# Minibinder edits against a Cellvibrionales winged helix-turn-helix protein

The target is a winged helix-turn-helix domain-containing protein from Cellvibrionales.

Target sequence: MKKATPKSSQLHTTNSTASSDQRQRLLIALRRVGNEGLTTIQIREQLDIMMPAARVHELRWNYGYNIQAIPAHDRNAQGNRHTCKRYVLFSGQWDKVRRAA

Starting binder sequence: GLSPSSIKTLLKMKKEVGEVNPPIEVKGFRFEGDTLTVTLEVDVSKLDNLGISKEMLIAIVEDMQEFMDEVLKKDQ

Predicted starting complex, target first:
Amino acid sequence: MKKATPKSSQLHTTNSTASSDQRQRLLIALRRVGNEGLTTIQIREQLDIMMPAARVHELRWNYGYNIQAIPAHDRNAQGNRHTCKRYVLFSGQWDKVRRAA
Amino acid sequence: GLSPSSIKTLLKMKKEVGEVNPPIEVKGFRFEGDTLTVTLEVDVSKLDNLGISKEMLIAIVEDMQEFMDEVLKKDQ
């Protein structure tokens, strides 16, 4: 589920999760939290996804998920508040032509 | 300079940017005063839609901006 280390047969592995696994973790989490959504801080810290906006971009444009962004504030692990984004998954398809101009 | 934990996180971000599709290579990070310069390399021959490529780059910059704000916020 989280960062998985391959079993003891070899120590030479990447410590990052493949982007496909990250997209799946993010989608599952967005479905679970529903209308509350997740902030980019929560995504980085709770889902071990370093580039939340890049993953959301892929989910929107490559896979069609209707994920909307709302300005937000959240505390990081140090307790400091930062301006960030909150992503919410909605039903329907991502509108690739919306707001083209 | 940057703390050891901030350096480790920047290296993780460099690695994760290289794993996006399309692949984007971070060639380096450079601070000049209060400006961070990030050099990226993208193989555009693998893209059929340049609009998607620009929006992916914007998303990466947004992630880097949020990350740098979080890393550089300190009591000094």

Nothing here is measured in a lab: the structures and the effect of each edit are computed predictions.

## N49->E and K73->E

The first mutant places two glutamates on the binder. N49 in helix 2 has no stable target contact, and loop residue K73 only grazes the target's N80 and H82.

Predicted binding is improved, and this mutant becomes the parent sequence, the base for further edits. Neither position changes its contacts, although binder V20 now rests on target S19. The edited residues' contacts do not explain the gain.

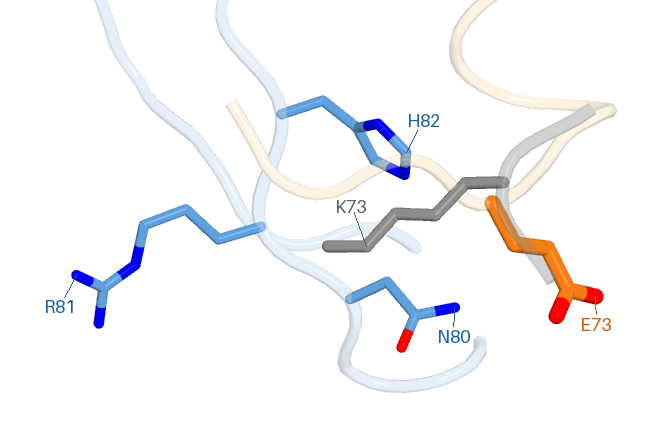
K73->E near target N80, R81 and H82, with the old side chain gray, the new one orange and target residues blue. The close-ups each come from a single predicted structure, whose polar contacts are dashed; the text goes by what most predictions agree on, which may be fewer bonds.

## L50->Y and I60->L

Binder L50 in helix 2 makes no lasting contact, while I60 in helix 3 lies against target M51.

The mutant outperforms the parent sequence in silico, and both edits are kept. L60 reaches target A54 as well as M51, whereas Y50 finds no regular partner. Leucine's branching may suit this nonpolar patch better, but its effect cannot be separated from the tyrosine's.

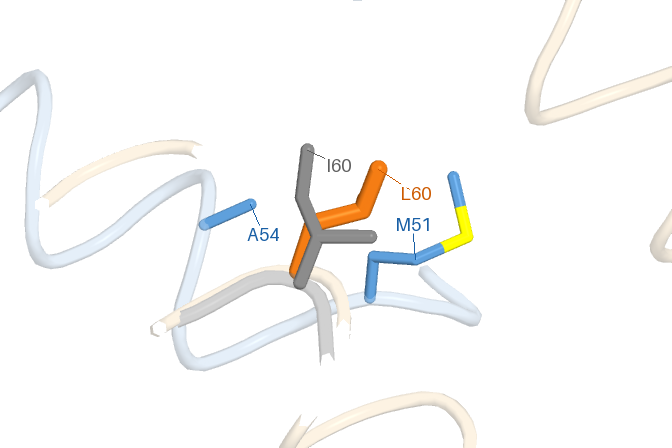
I60->L beside target M51 and A54.

## L10->P

L10 sits in the binder's first helix and has no consistent contact with the target.

The edit is predicted to be very harmful and is dropped. No reliable bound structure emerges. Proline lacks the backbone hydrogen that a helix needs, so it probably distorts the segment that presents binder K12, M13, E16 and V17 to the target.

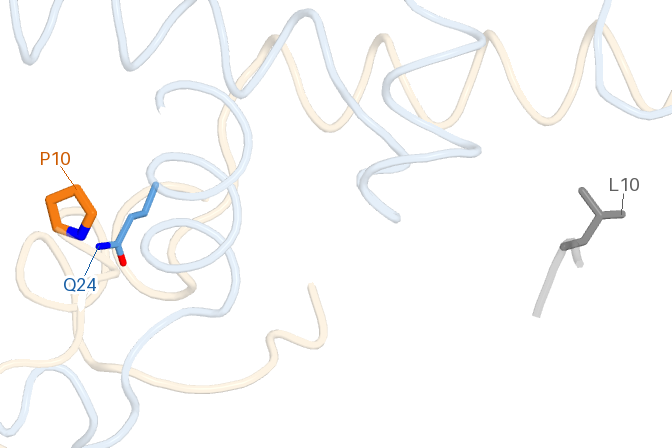
L10->P laid onto the parent sequence's pose, with target Q24.

## E55->K and L60->H

Both edits fall in binder helix 3, where E55 leans on target H57 and L60 covers target M51 and A54.

Predicted binding is reduced, so the parent sequence stands. K55 hydrogen-bonds to the backbone of target R99 and meets A101, while H60 keeps leucine's partners. A polar ring on a nonpolar patch could be the cost, as could the charge reversal.

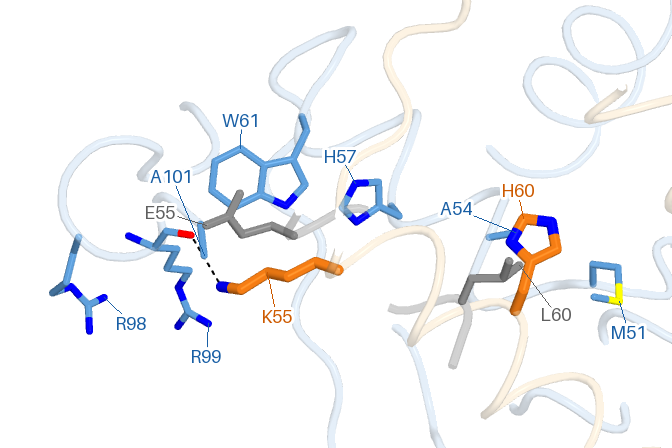
E55->K and L60->H with target M51, A54, H57, R99 and A101.

## D63->I and E70->R

In binder helix 3, D63 nestles against target M51, P52 and A53 and hydrogen-bonds to the backbone of A53 and A54. Binder E70 forms a salt bridge with target R44, hydrogen-bonds to N76 and touches H82, though it lies near the like-charged E45.

This mutant underperforms severely in silico and is discarded. It has no dependable placement on the target. Isoleucine cannot make aspartate's hydrogen bonds, and arginine would face the positive target R44, so either edit could be responsible.

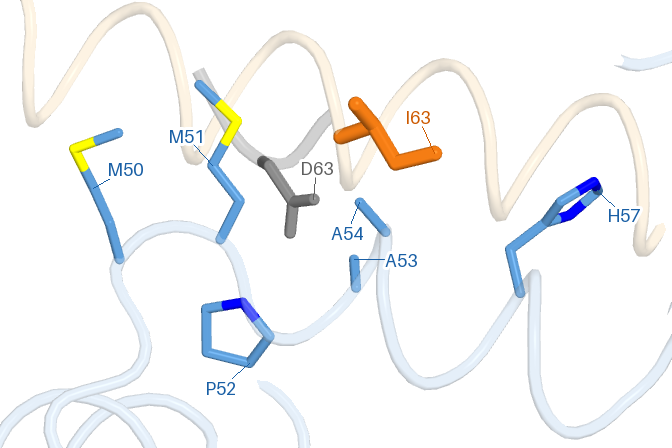
D63->I with target M50, M51, P52, A53 and A54.

## M56->S

Binder M56 stretches from helix 3 across target A54, H57 and E58.

The edit is predicted to be harmful, and methionine stays. Serine reaches only H57. Farther along the helix, binder E66 loses its links to target T40, R44 and C84, while binder F67 gains contact with R44. The long side chain probably helps seat the whole helix.

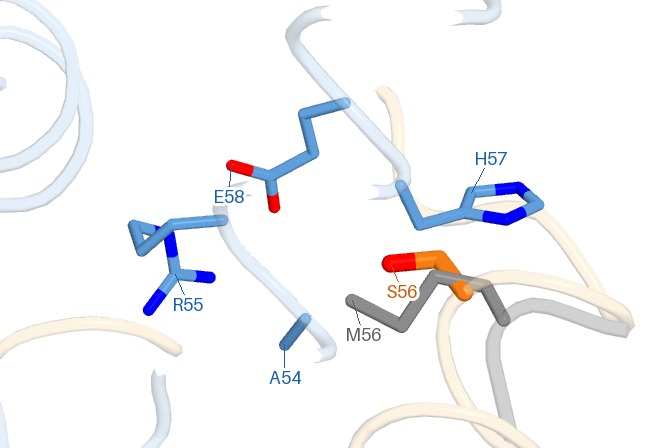
M56->S facing target A54, H57 and E58.

## E16->G

E16 in binder helix 1 hydrogen-bonds to target Q22 and the backbone of target M50, and also lies against M50.

Predicted binding is sharply reduced, and the edit is rejected. The complex cannot be modelled with confidence. Glycine removes the bonding side chain and tends to loosen helices, and both effects plausibly contribute.

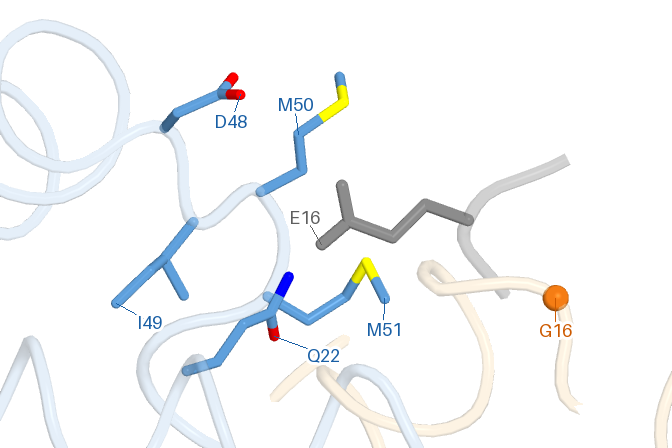
E16->G laid onto the parent sequence's pose, near target Q22, M50 and M51.

## E55->L

This mutant changes only binder E55, the helix 3 residue resting on target H57.

It underperforms the parent sequence in silico and is set aside. Leucine merely brushes target H57 and W61. The edit seems to trade a polar contact for a hydrophobic side chain with little to bury itself against.

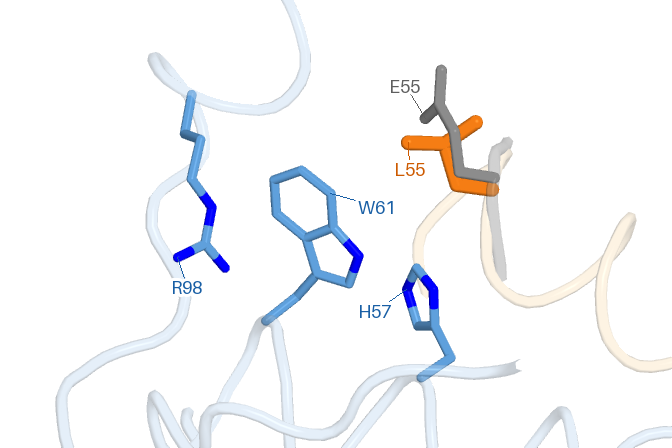
E55->L near target H57, W61 and R98.

## M56->V and E66->W

Binder M56 spans target A54, H57 and E58. On the same helix, E66 hydrogen-bonds to target T40, forms a salt bridge with R44 and sits against T40 and C84.

The pair is predicted to be very harmful, and neither edit is kept. V56 retains only target H57, while W66 lies on target T83 and C84 without glutamate's polar bonds. Valine's short reach echoes serine's, but the loss may come from either site.

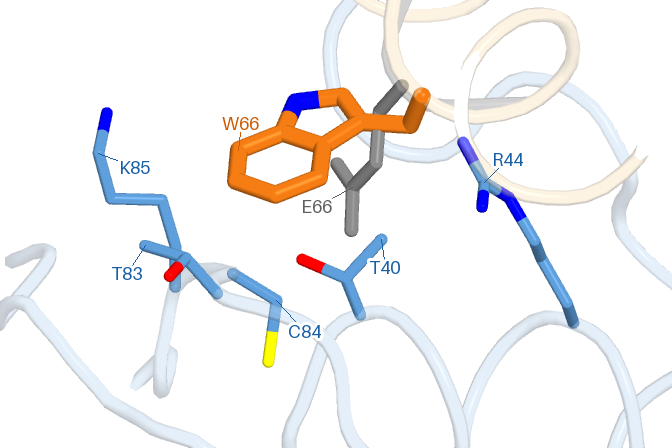
E66->W among target T40, R44, T83 and C84.

## V20->E and A59->I

Binder V20 in helix 1 touches target A18 and S19, and A59 in helix 3 touches target A53.

Predicted binding is reduced, leaving the parent sequence in place. E20 gains a hydrogen bond to target Q22 and a salt bridge with R55, and I59 covers target A53, A54 and H57. However, the binder shifts, losing hydrogen bonds from its E16 to the target M50 backbone and from its N21 to target R55. The new contacts may not repay the displaced ones.

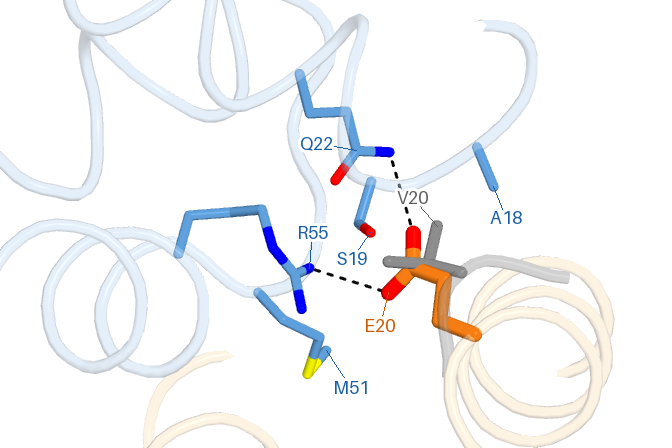
V20->E with target A18, S19, Q22 and R55.

## N21->F

N21, in a binder loop, hydrogen-bonds to target R55.

The mutant underperforms in silico and is not carried forward. Phenylalanine settles on target M51 and A54, but the binder moves, separating its V17 from M51 and its M56 from A54. The ring appears to compete for surface that is already covered, while giving up a hydrogen bond.

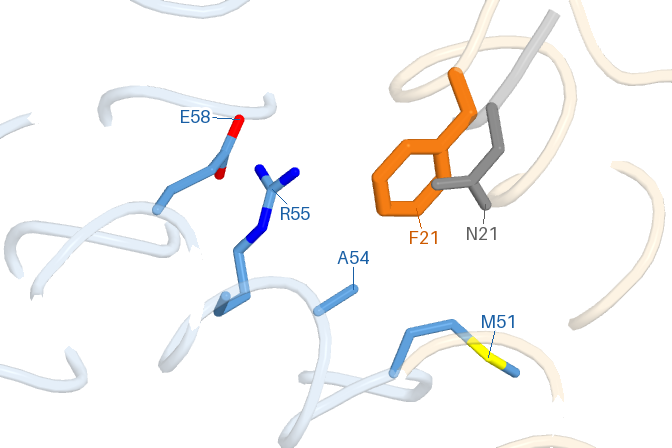
N21->F near target M51, A54 and R55.

## F67->V

F67 in binder helix 3 rests against target M50.

The edit is predicted to be helpful and joins the parent sequence. Valine keeps the M50 contact and adds one with target R44. The smaller side chain may let the helix fit more closely against these two residues.

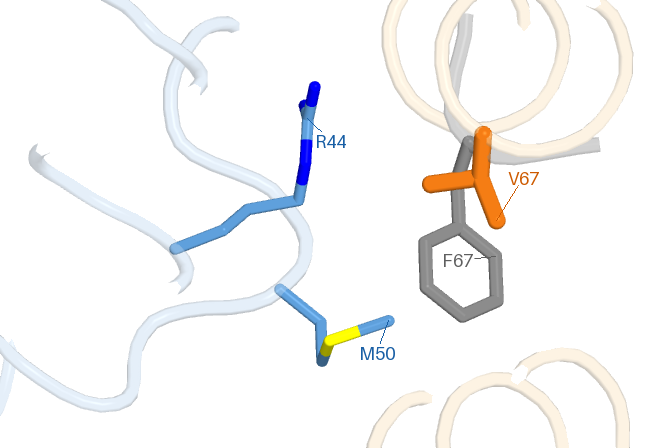
F67->V beside target R44 and M50.

## V20->M and E49->P

Binder V20 contacts target S19, while E49 in helix 2 has no persistent target partner.

Predicted binding is reduced, and both edits are dropped. M20 only skims target A54 and R55, and P49 stays unengaged. Binder E73 gains a hydrogen bond to target N80, but binder M13 and M64 lose target M51, and V67 loses target R44. Either the longer side chain or a proline-distorted helix could disturb this packing.

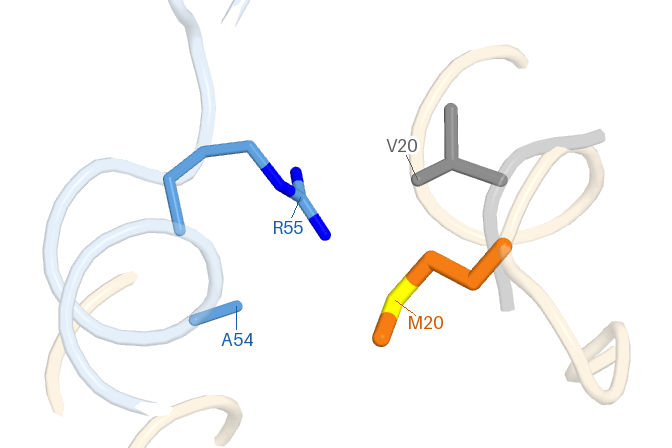
V20->M near target A54 and R55, with the old binder laid onto the new pose.

## E66->F

Binder E66 holds target T40 by a hydrogen bond and R44 by a salt bridge, and also touches C84.

Predicted binding is essentially unchanged, and the parent sequence keeps glutamate. The ring spreads over target T40, I41, R44, N76, H82 and C84. As the pose shifts, binder K12 loses its salt bridge with target D48, and binder E16 exchanges its hydrogen bonds for contact with target M51 and a salt bridge with R55. The gains seem to balance the losses.

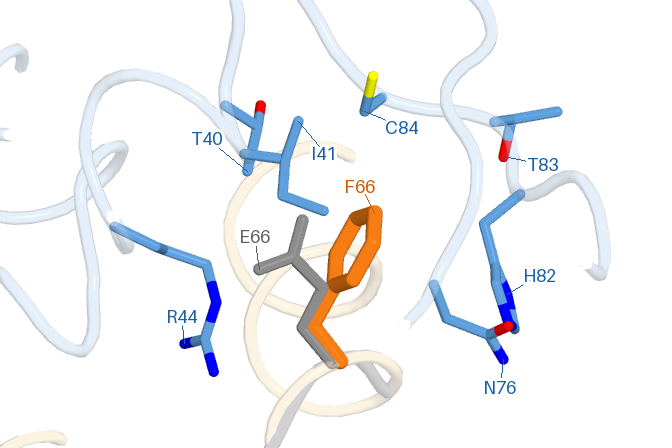
E66->F among target T40, I41, R44, N76, H82 and C84, with the old binder laid onto the new pose.

## E73->K

Binder loop residue E73 now lies against target H82 and hydrogen-bonds to it. This edit restores the starting lysine.

The mutant outperforms the parent sequence in silico and replaces it. K73 makes only glancing contact with target Q78, N80 and H82, which does not explain the gain. The result hints that N49->E drives the first mutant's improvement, although the surrounding sequence differs.

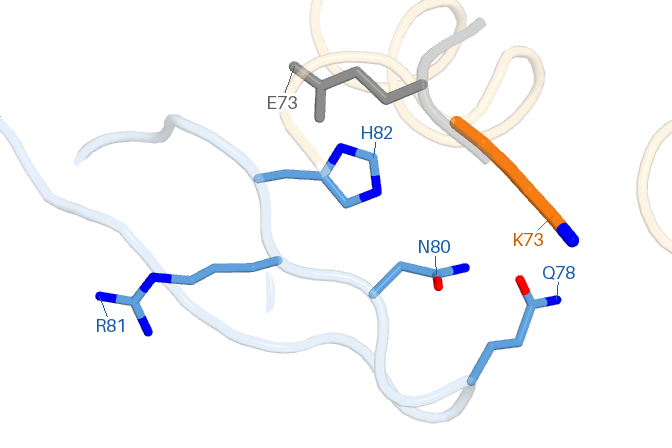
E73->K near target Q78, N80 and H82.

## Y50->S and E66->K

Binder Y50 in helix 2 lightly brushes target L11. Binder E66 bonds with target T40 and R44 and rests on C84.

Together the edits are predicted to be very harmful, and neither is retained. S50 makes a backbone hydrogen bond to target H57, while K66 scarcely reaches target R44, H82 and T83. The binder shifts, and its M56 loses target A54 and E58. Repulsion between lysine and R44 is a plausible cause, though serine may contribute.

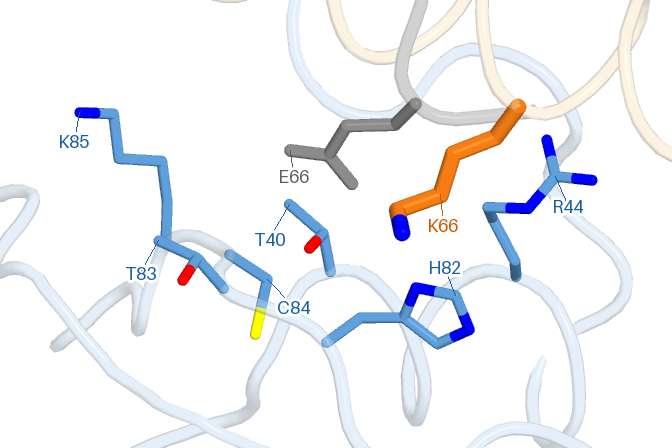
E66->K with target T40, R44, H82, T83 and C84.

## D63->T

Binder D63 sits against target M51, P52 and A53 and accepts backbone hydrogen bonds from A53 and A54.

Predicted binding is greatly reduced, so aspartate stays. The mutant yields no trustworthy bound arrangement. Aspartate probably caps the exposed backbone NH groups at the start of this target helix, a role poorly suited to uncharged threonine or the earlier isoleucine.

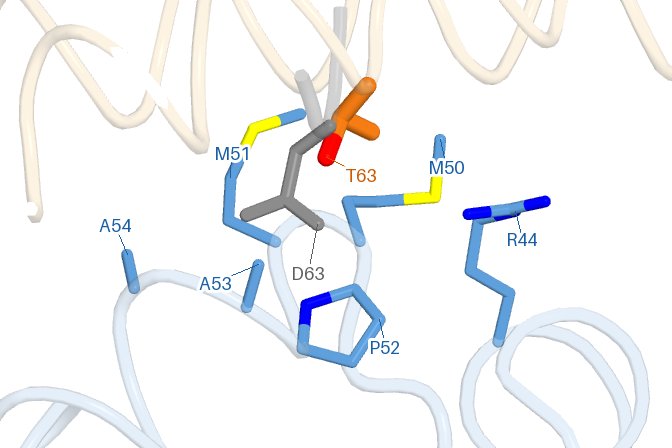
D63->T laid onto the parent sequence's pose, near target M51, P52, A53 and A54.

## N49->E, L50->Y, I60->L and F67->V together

The best design overall is the E73->K mutant, which differs from the start by these four edits. It far outperforms the starting binder in silico, and its interface is predicted with confidence.

Final binder sequence: GLSPSSIKTLLKMKKEVGEVNPPIEVKGFRFEGDTLTVTLEVDVSKLDEYGISKEMLIALVEDMQEVMDEVLKKDQ

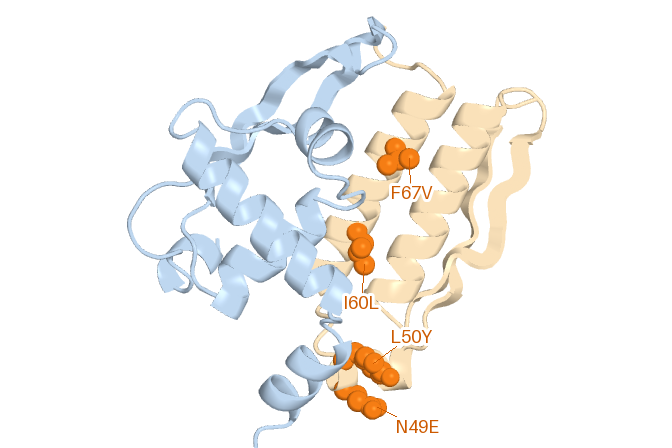
The whole final complex, with the target pale blue, the binder pale orange and side chains that differ from the start as orange spheres.

The predictions favor nonpolar cover for target M50 and M51, supplied by binder M13, V17, L60, M64 and V67. Valine is preferred to phenylalanine at 67, while the support for leucine at 60 comes only from paired edits. Binder position 56 favors methionine's long reach across target A54, H57 and E58.

Around this patch, the predictions favor acidic binder residues, most clearly D63 at the backbone of target A53 and A54, and E16 at target Q22 and M50. Binder E66 and E70 pair with target R44, although phenylalanine is predicted to be harmless at 66. Binder E55 and N21 fare better than their hydrophobic replacements. Binder K12 pairs with target D48, and binder D75 bonds to target T83, but neither is tested by an edit.

The predictions argue against proline in binder helix 1, against shortening E16 or M56, and against replacing D63. Paired edits also suggest avoiding positive charge opposite target R44, and new contacts that come at the cost of existing ones around target M50 and M51.